The binder covered a mostly looped surface of DNA polymerase III subunit chi from Alphaproteobacteria. Aromatic side chains, prolines and leucines lay there beside a helix bearing a tryptophan and an arginine.

The target's sequence: MLEEIRFYHLQRQSLEAAFPKLLEKVMGRGLRCFVRVPDQDVLDRLDRALWAYDPVSFLPHGTAASPHAALQPVYLAAGDEAIADPPNDPDVLILINGGALPDDPHPYKLCLYMFDGHDDTIVQSARADWLHFKAKAENQSYWQQKEQGGWEQKA

The starting minibinder, 71 residues long: EKRTYKRGSEGATKKETLEDLKEFAEEFIGKAKEEFKKAKSEDSLNVFLDYVEQGLKFPEEEFELIKKMKD

This is the structural model for those sequences.
């Protein structure tokens, strides 16, 4: 079982604005991440957002195009195929706008589920995943974005 | 305190936009130098070199877009 799953409901910021901040916090804890995105377009947008983000942030990351993907503390991939066998030995699974949990949670201890609240299809999928994922973690929490920034736990 | 690079802030000239990009790139290189000093294993050096190579593509691409702006 996962130790924790956190759902982050975006209401004001775009994924491009919020994701680098989330990743910076996770990496500040010394944790390694596998990031699942829904498709290549989202992957390209988030990759670029990471490079445009604060130049002193130091957020090394890789994709399938990276020569040393297994070494990277953060690996991003489109689709669900690599979730069960991530190349970079992660501690954290980050699901962007949906995705699947592996039947065996190894190597993951924590899942962060960030989703765009302006897309009704994505919101409905997140509601279904909330119910489905409940039995897969020791703790599950739901967070909404505050108007002035930051996150507030709602469940 | 966290700032995301944005090409051509409202009202910025081409010259001002180039200066903003130069500042962004200088800060990125400065941070990369700090992190390089910490990299002591072959694996950490490969992570660092990938970071620099991929990260410098961003200001390179932005510079090409700025060249197309009118003076």
């Amino acid at each position: 079982m996962l130790e924790e799953i956190r759902f982050y409901h975006l209401q004001r910021q775009s994924l491009e604005a919020a994701f680098p901040k989330l990743l910076e916090k996770v990496m500040g804890r010394g944790l390694r991440c596998f990031v699942r995105v829904p498709d290549q377009d989202v992957l390209d947008r988030l990759d670029r957002a990471l490079w445009a983000y604060d130049p002193v942030s130091f957020l090394p990351h890789g994709t399938a195009a990276s020569p040393h993907a297994a070494l990277q503390p953060v690996y991003l991939a489109a689709g669900d195929e690599a979730i069960a066998d991530p190349p970079n030995d992660p501690d954290v699974l980050i699901l962007i706008n949906g995705g699947a949990l592996p039947d065996d949670p190894h190597p993951y201890k924590l899942c962060l589920y960030m989703f765009d609240g302006h897309d009704d299809t994505i919101v409905q999928s997140a509601r279904a995943d909330w119910l489905h994922f409940k039995a897969k973690a020791e703790n599950q929490s739901y967070w909404q974005q505050k108007e002035q920034g930051g996150w507030e736990q709602k469940a | 305190e966290k700032r995301t690079y944005k090409r051509g802030s409202e009202g910025a000239t081409k010259k001002e936009t180039l200066e903003d990009l130069k500042e962004f790139a200088e800060e990125f290189i400065g941070k990369a130098k700090e992190e390089f000093k910490k990299a002591k294993s072959e694996d950490s050096l490969n992570v660092f070199l990938d970071y620099v190579e991929q990260g410098l593509k961003f200001p390179e691409e932005e510079f090409e877009l700025i060249k197309k702006m009118k003076d």

The binder's N-terminal loop formed backbone hydrogen bonds with target Ala52 and Asp54. Its first helix lay against target Ala52, Pro55, Val56 and Phe58, and its second reached from target Leu71 past Pro60 and Trp51 to Arg48. Each variant was made from, and compared with, the best design so far, called the template. All structures and binding effects here were computed, and would need confirming by experiment.

Swapping in E1R, E35A, D50Y and E62Y left a much weaker predicted binder. The edits removed binder Asp50's hydrogen bond to target Gln72 and binder Glu62's salt bridge to target Arg48, and shortened a side chain touching target Phe58. The variant could not be placed reliably, so its new contacts were unknown.

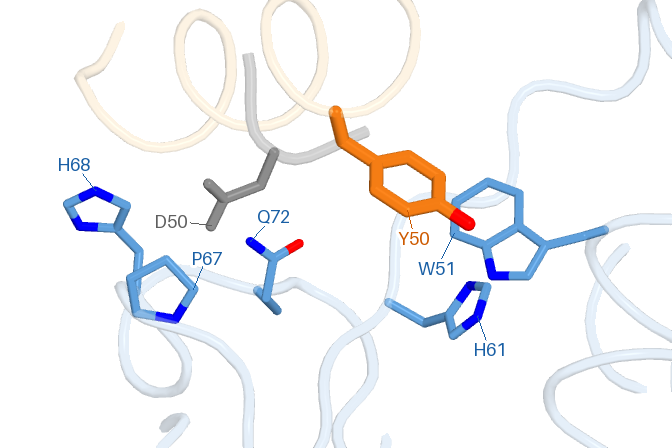
D50Y laid onto the template's pose near target Pro67, His68 and Gln72, with the old side chain gray, the new one orange and target residues blue. Dashes in these pictures mark polar contacts in a single prediction; some don't hold up in repeat predictions, and the text doesn't count them.

What E35V, D43S, V47Y and E62R did was sharply reduce predicted binding, and no dependable arrangement emerged. Tyrosine may have been too large for binder Val47's place against target Pro60, Leu71 and Gln72, while arginine may have repelled target Arg48 where glutamate had attracted it.

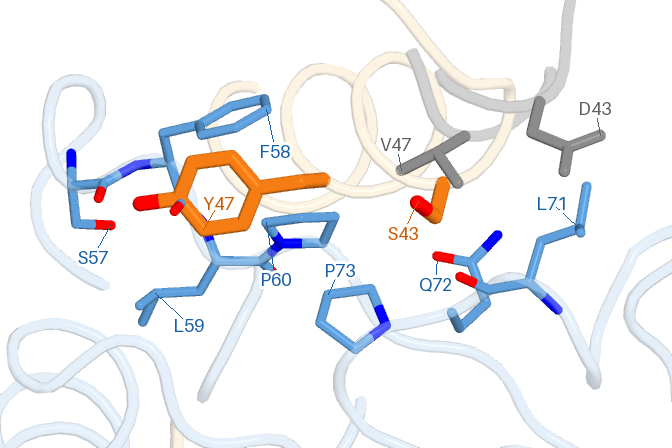
V47Y and D43S laid onto the template's pose near target Pro60, Leu71 and Gln72.

Compared with the template, F24A, D43Q and D50V produced far looser modelled binding, with the binder's position uncertain. Alanine lacked the ring that had covered target Ala52 and Pro55, and valine's side chain could not hydrogen-bond to target Gln72. Either loss could have contributed.

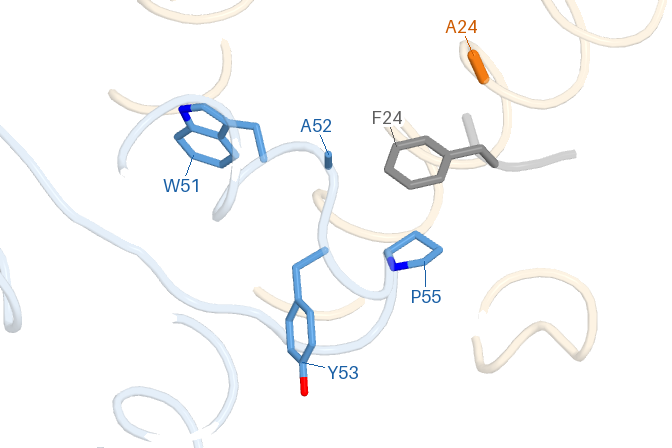
F24A laid onto the template's pose beside target Ala52 and Pro55.

The complex bearing E27W, Y51W and Q54F was predicted to be much looser. Binder Tyr51 had nestled among target Trp51, Phe58, Leu59 and Pro60, with binder Gln54 on the same tryptophan and binder Glu27 on target Pro55. Enlarging all three may have crowded this area, though no trustworthy structure was available to show it.

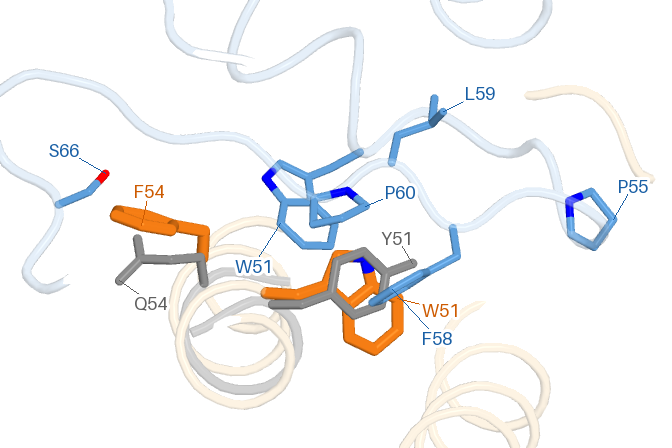
Y51W and Q54F with target Trp51, Phe58, Leu59 and Pro60.

With D43N, D50N, E61K and E62V present, the binder's computed hold loosened greatly, and its placement became doubtful. Four acidic groups disappeared, including both that had paired with target Arg48, so lost charge complementarity was a plausible cause.

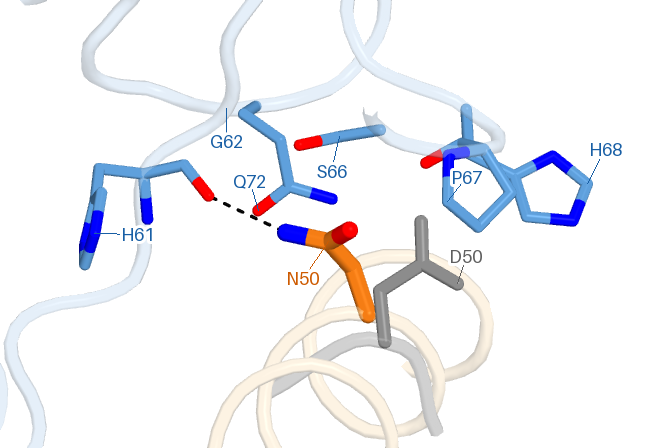
D50N near target Pro67, His68 and Gln72.

Introducing E1Q, Y5W and F24Y made a stronger predicted binder. Binder Trp5 kept the backbone hydrogen bond to target Ala52 and added packing against that residue. Binder Tyr24 gave up phenylalanine's contact with Ala52 but stayed on target Pro55 and hydrogen-bonded to the backbone of target Trp51, presumably through its hydroxyl. Binder position 1 only grazed target Asp54 before and after, so the aromatic edits were the likelier contributors. This variant became the template.

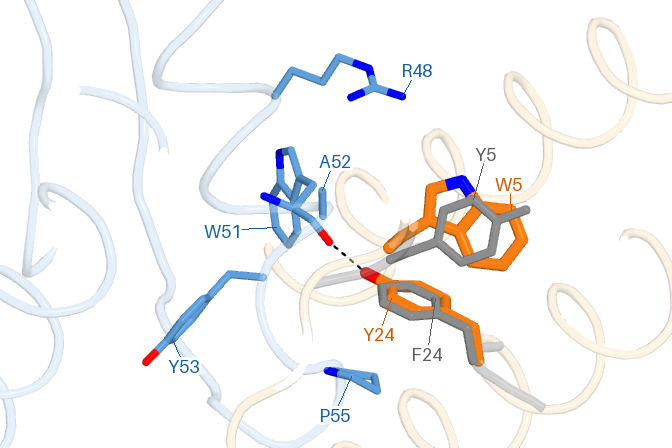
F24Y and Y5W with target Trp51, Ala52 and Pro55.

The effect of Q1E, E27Y, K31Y and V47I was a steep fall in predicted binding. Binder Tyr27 gained a hydrogen bond to target Asp54, and binder Ile47 kept valine's partners. However, binder positions 31 and 35 both left target Phe58, and binder Thr4 left target Ala52. With other contacts gained as well, these losses did not clearly explain so large a fall.

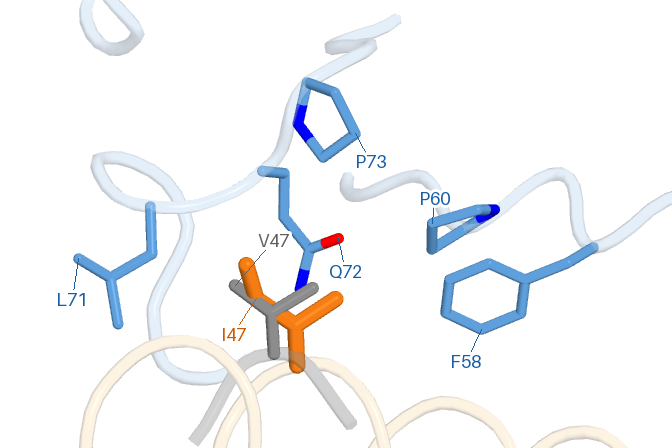
V47I beside target Pro60 and Leu71.

T4V, N46I and Q54E produced modelled binding about equivalent to the template's. Binder position 4 moved from target Ala52 to Tyr53, binder Ile46 reached target Leu71 as well as His68, and binder Glu54 stayed on target Trp51. Possibly offsetting the added packing, binder Asp50 lost target Pro67 and binder Glu27 approached the like-charged target Asp54. The template was unchanged.

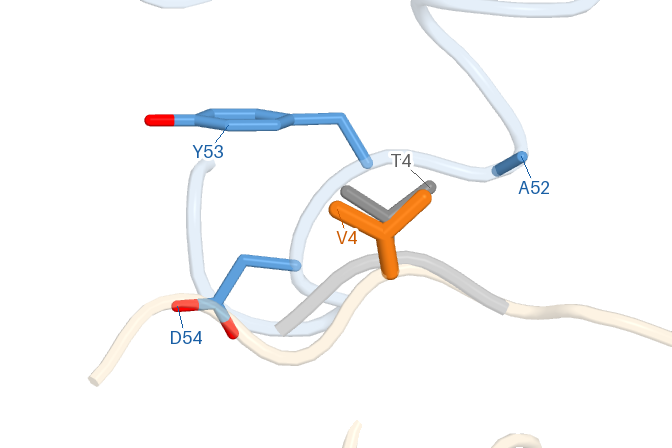
T4V with target Ala52, Tyr53 and Asp54.

The complex carrying R7W, N46T and V47F was computed to be far looser. Binder Trp7 removed a positive charge near target Arg48 but found no lasting partner. Binder Thr46 stayed on target His68, and binder Phe47 extended its contacts to target Gln72 and Pro73. Meanwhile, the binder's loop lost its backbone hydrogen bonds to target Ala52 and Asp54, which may have outweighed the new packing.

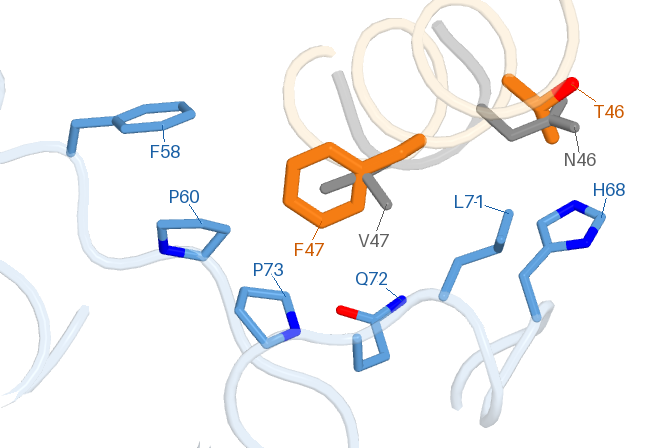
V47F and N46T with target Pro60, His68, Leu71 and Pro73.

Once R3N, E27L and F58Q were present, the predicted hold slackened markedly. Binder Asn3 hydrogen-bonded to target Lys21, giving up the backbone bond to target Asp54, and binder Lys2 lost its salt bridge to target Glu24. Binder Gln58 touched only target Trp51, whereas phenylalanine had also covered Arg48 and Ala52. Binder Leu27's added contact with target Val56 apparently could not compensate.

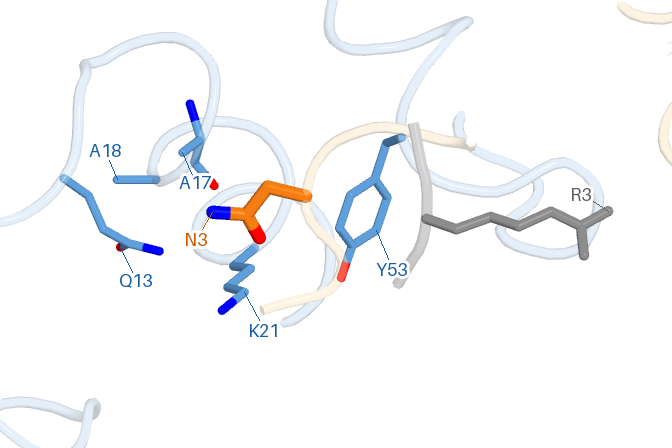
R3N near target Lys21 and Tyr53, with the template laid onto the variant's pose.

Swapping in T4V, N46I, F48V and Q54D gave a stronger predicted binder. Binder Val4 and Ile46 repeated the contacts seen in the earlier neutral variant, which pointed to F48V, Q54D or both as the difference. Binder Val48 settled against target Phe58, whereas the larger phenylalanine had made no consistent target contact, and binder Asp54 kept glutamine's contact with target Trp51. All four edits passed into the new template.

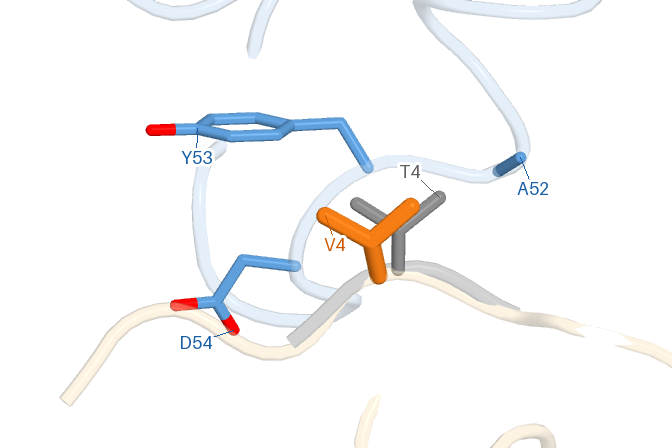
T4V beside target Ala52, Tyr53 and Asp54.

What R7D, F28T and Y51L did was cut predicted binding severely, leaving no credible placement. Aspartate might have suited nearby target Arg48, but leucine probably could not replace binder Tyr51's broad ring contacts. Binder Phe28 had only brushed target Trp51 and Pro55, though it may have supported the binder's own fold.

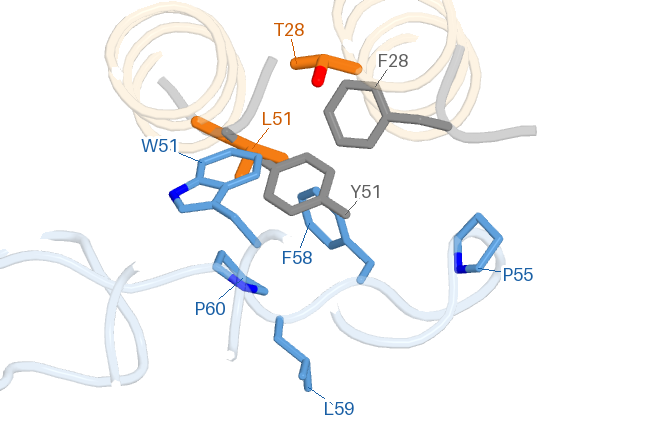
Y51L and F28T with target Trp51, Pro55, Phe58 and Pro60.

Relative to the template, W5I, V47T and D50H produced much looser computed binding. Binder Ile5 lost tryptophan's grip on target Ala52, and the neighbouring binder Arg3 and Val4 lost their contacts too. Binder Thr47 left target Leu71 for Gln72, while binder His50 rested on target Pro67 and His68 without aspartate's hydrogen bonds. New salt bridges to target Asp54 and Arg48 seemed a poor substitute.

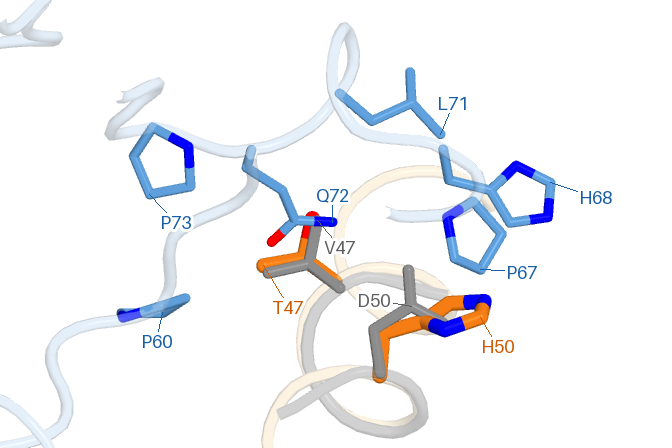
V47T and D50H with target Pro60, Pro67, His68 and Gln72.

The complex formed with K2L, Y51F and D54R was expected to be far looser. Binder Phe51 kept tyrosine's partners, and binder Arg54 added a salt bridge to target Asp47 and a hydrogen bond to the backbone of target His61. Binder Leu2, however, lost all of lysine's contacts, including the salt bridge to target Glu24, and the loop's backbone bonds vanished. Release of the loop was again a plausible cause.

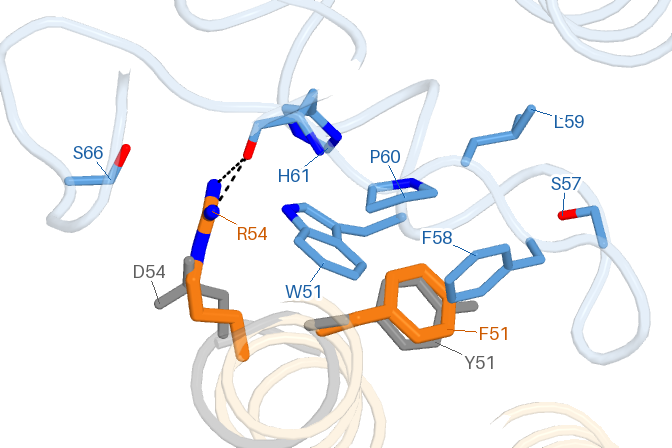
Y51F and D54R with target Trp51, Phe58, Pro60 and His61.

With R3Y, V4A, E27L and E35L in place, the modelled hold loosened. Binder Tyr3 leaned on target Pro55 instead of bonding to the backbone of target Asp54, and the small binder Ala4 scarcely reached target Tyr53. Both leucines found nonpolar partners, but binder Lys31 and Val48 lost target Phe58, which may have added to the cost.

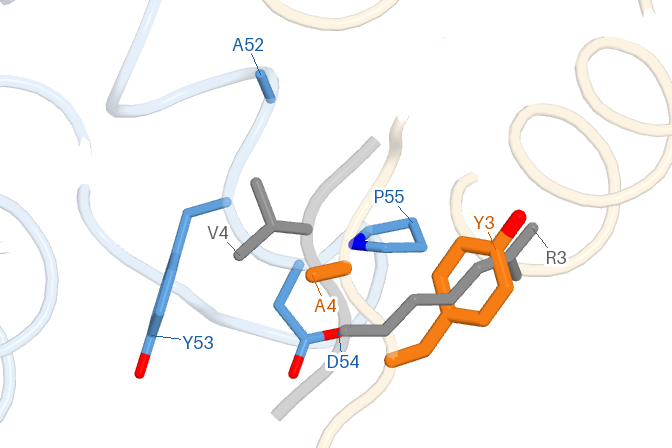
R3Y and V4A with target Tyr53, Asp54 and Pro55.

Introducing R3K, V47I and V48N left a much weaker predicted binder. The binder shifted, none of the edited residues kept a stable target contact, and binder Asp50 lost its hydrogen bond to target Gln72. Polar asparagine probably suited target Phe58 poorly, although V47I had also appeared in an earlier weakened variant and the edits could not be separated.

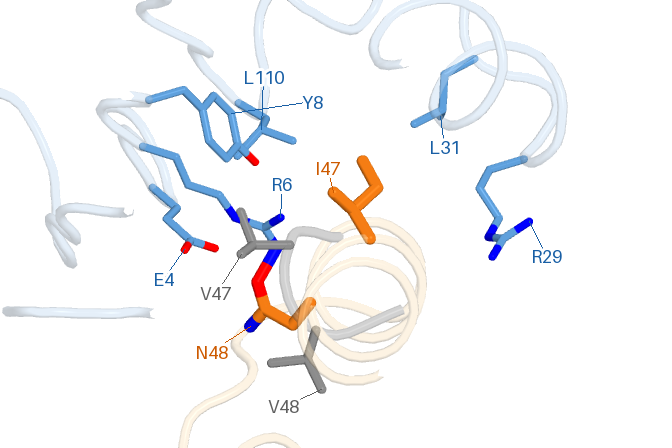
V47I and V48N with target Arg6, Tyr8 and Leu31, the template laid onto the variant's pose.

The best design overall carried E1Q, T4V, Y5W, F24Y, N46I, F48V and Q54D. Its interface was modelled with confidence, and its predicted binding was far better than the starting design's.

Its sequence: QKRVWKRGSEGATKKETLEDLKEYAEEFIGKAKEEFKKAKSEDSLIVVLDYVEDGLKFPEEEFELIKKMKD

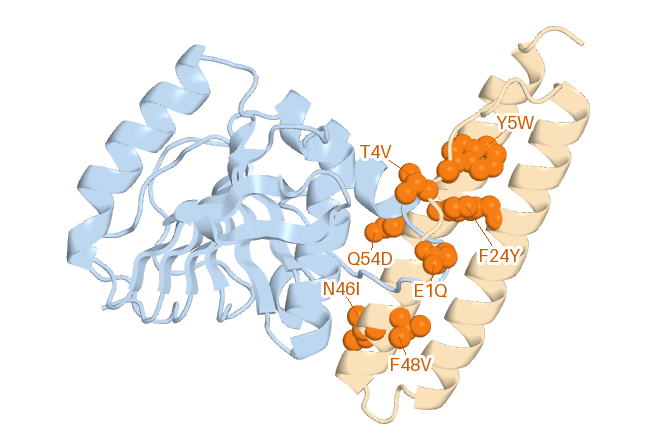
The whole final complex, with the target pale blue, the binder pale orange and side chains that differ from the start as orange spheres.

The predictions favored a binder whose N-terminal loop paired with the backbone of target Ala52 and Asp54. In that loop, binder Lys2 met target Glu24, and binder Trp5 covered target Ala52. On the helices, the favored design had Tyr24 bonding to the backbone of target Trp51, and aromatic rings at binder positions 51 and 58 against that tryptophan. Compact valines at binder positions 47 and 48 met target Pro60, Leu71 and Phe58. Binder Asp50 hydrogen-bonded to target His68 and Gln72, and binder Glu62 paired with target Arg48.

Because edits always came in groups, these preferences remained inferences. The predictions argued against enlarging binder position 47, removing the rings at 5, 24, 51 or 58, and giving up the acids at 50 and 62. Every variant that lost a backbone bond from the loop was predicted to bind more weakly, whatever contacts it gained elsewhere.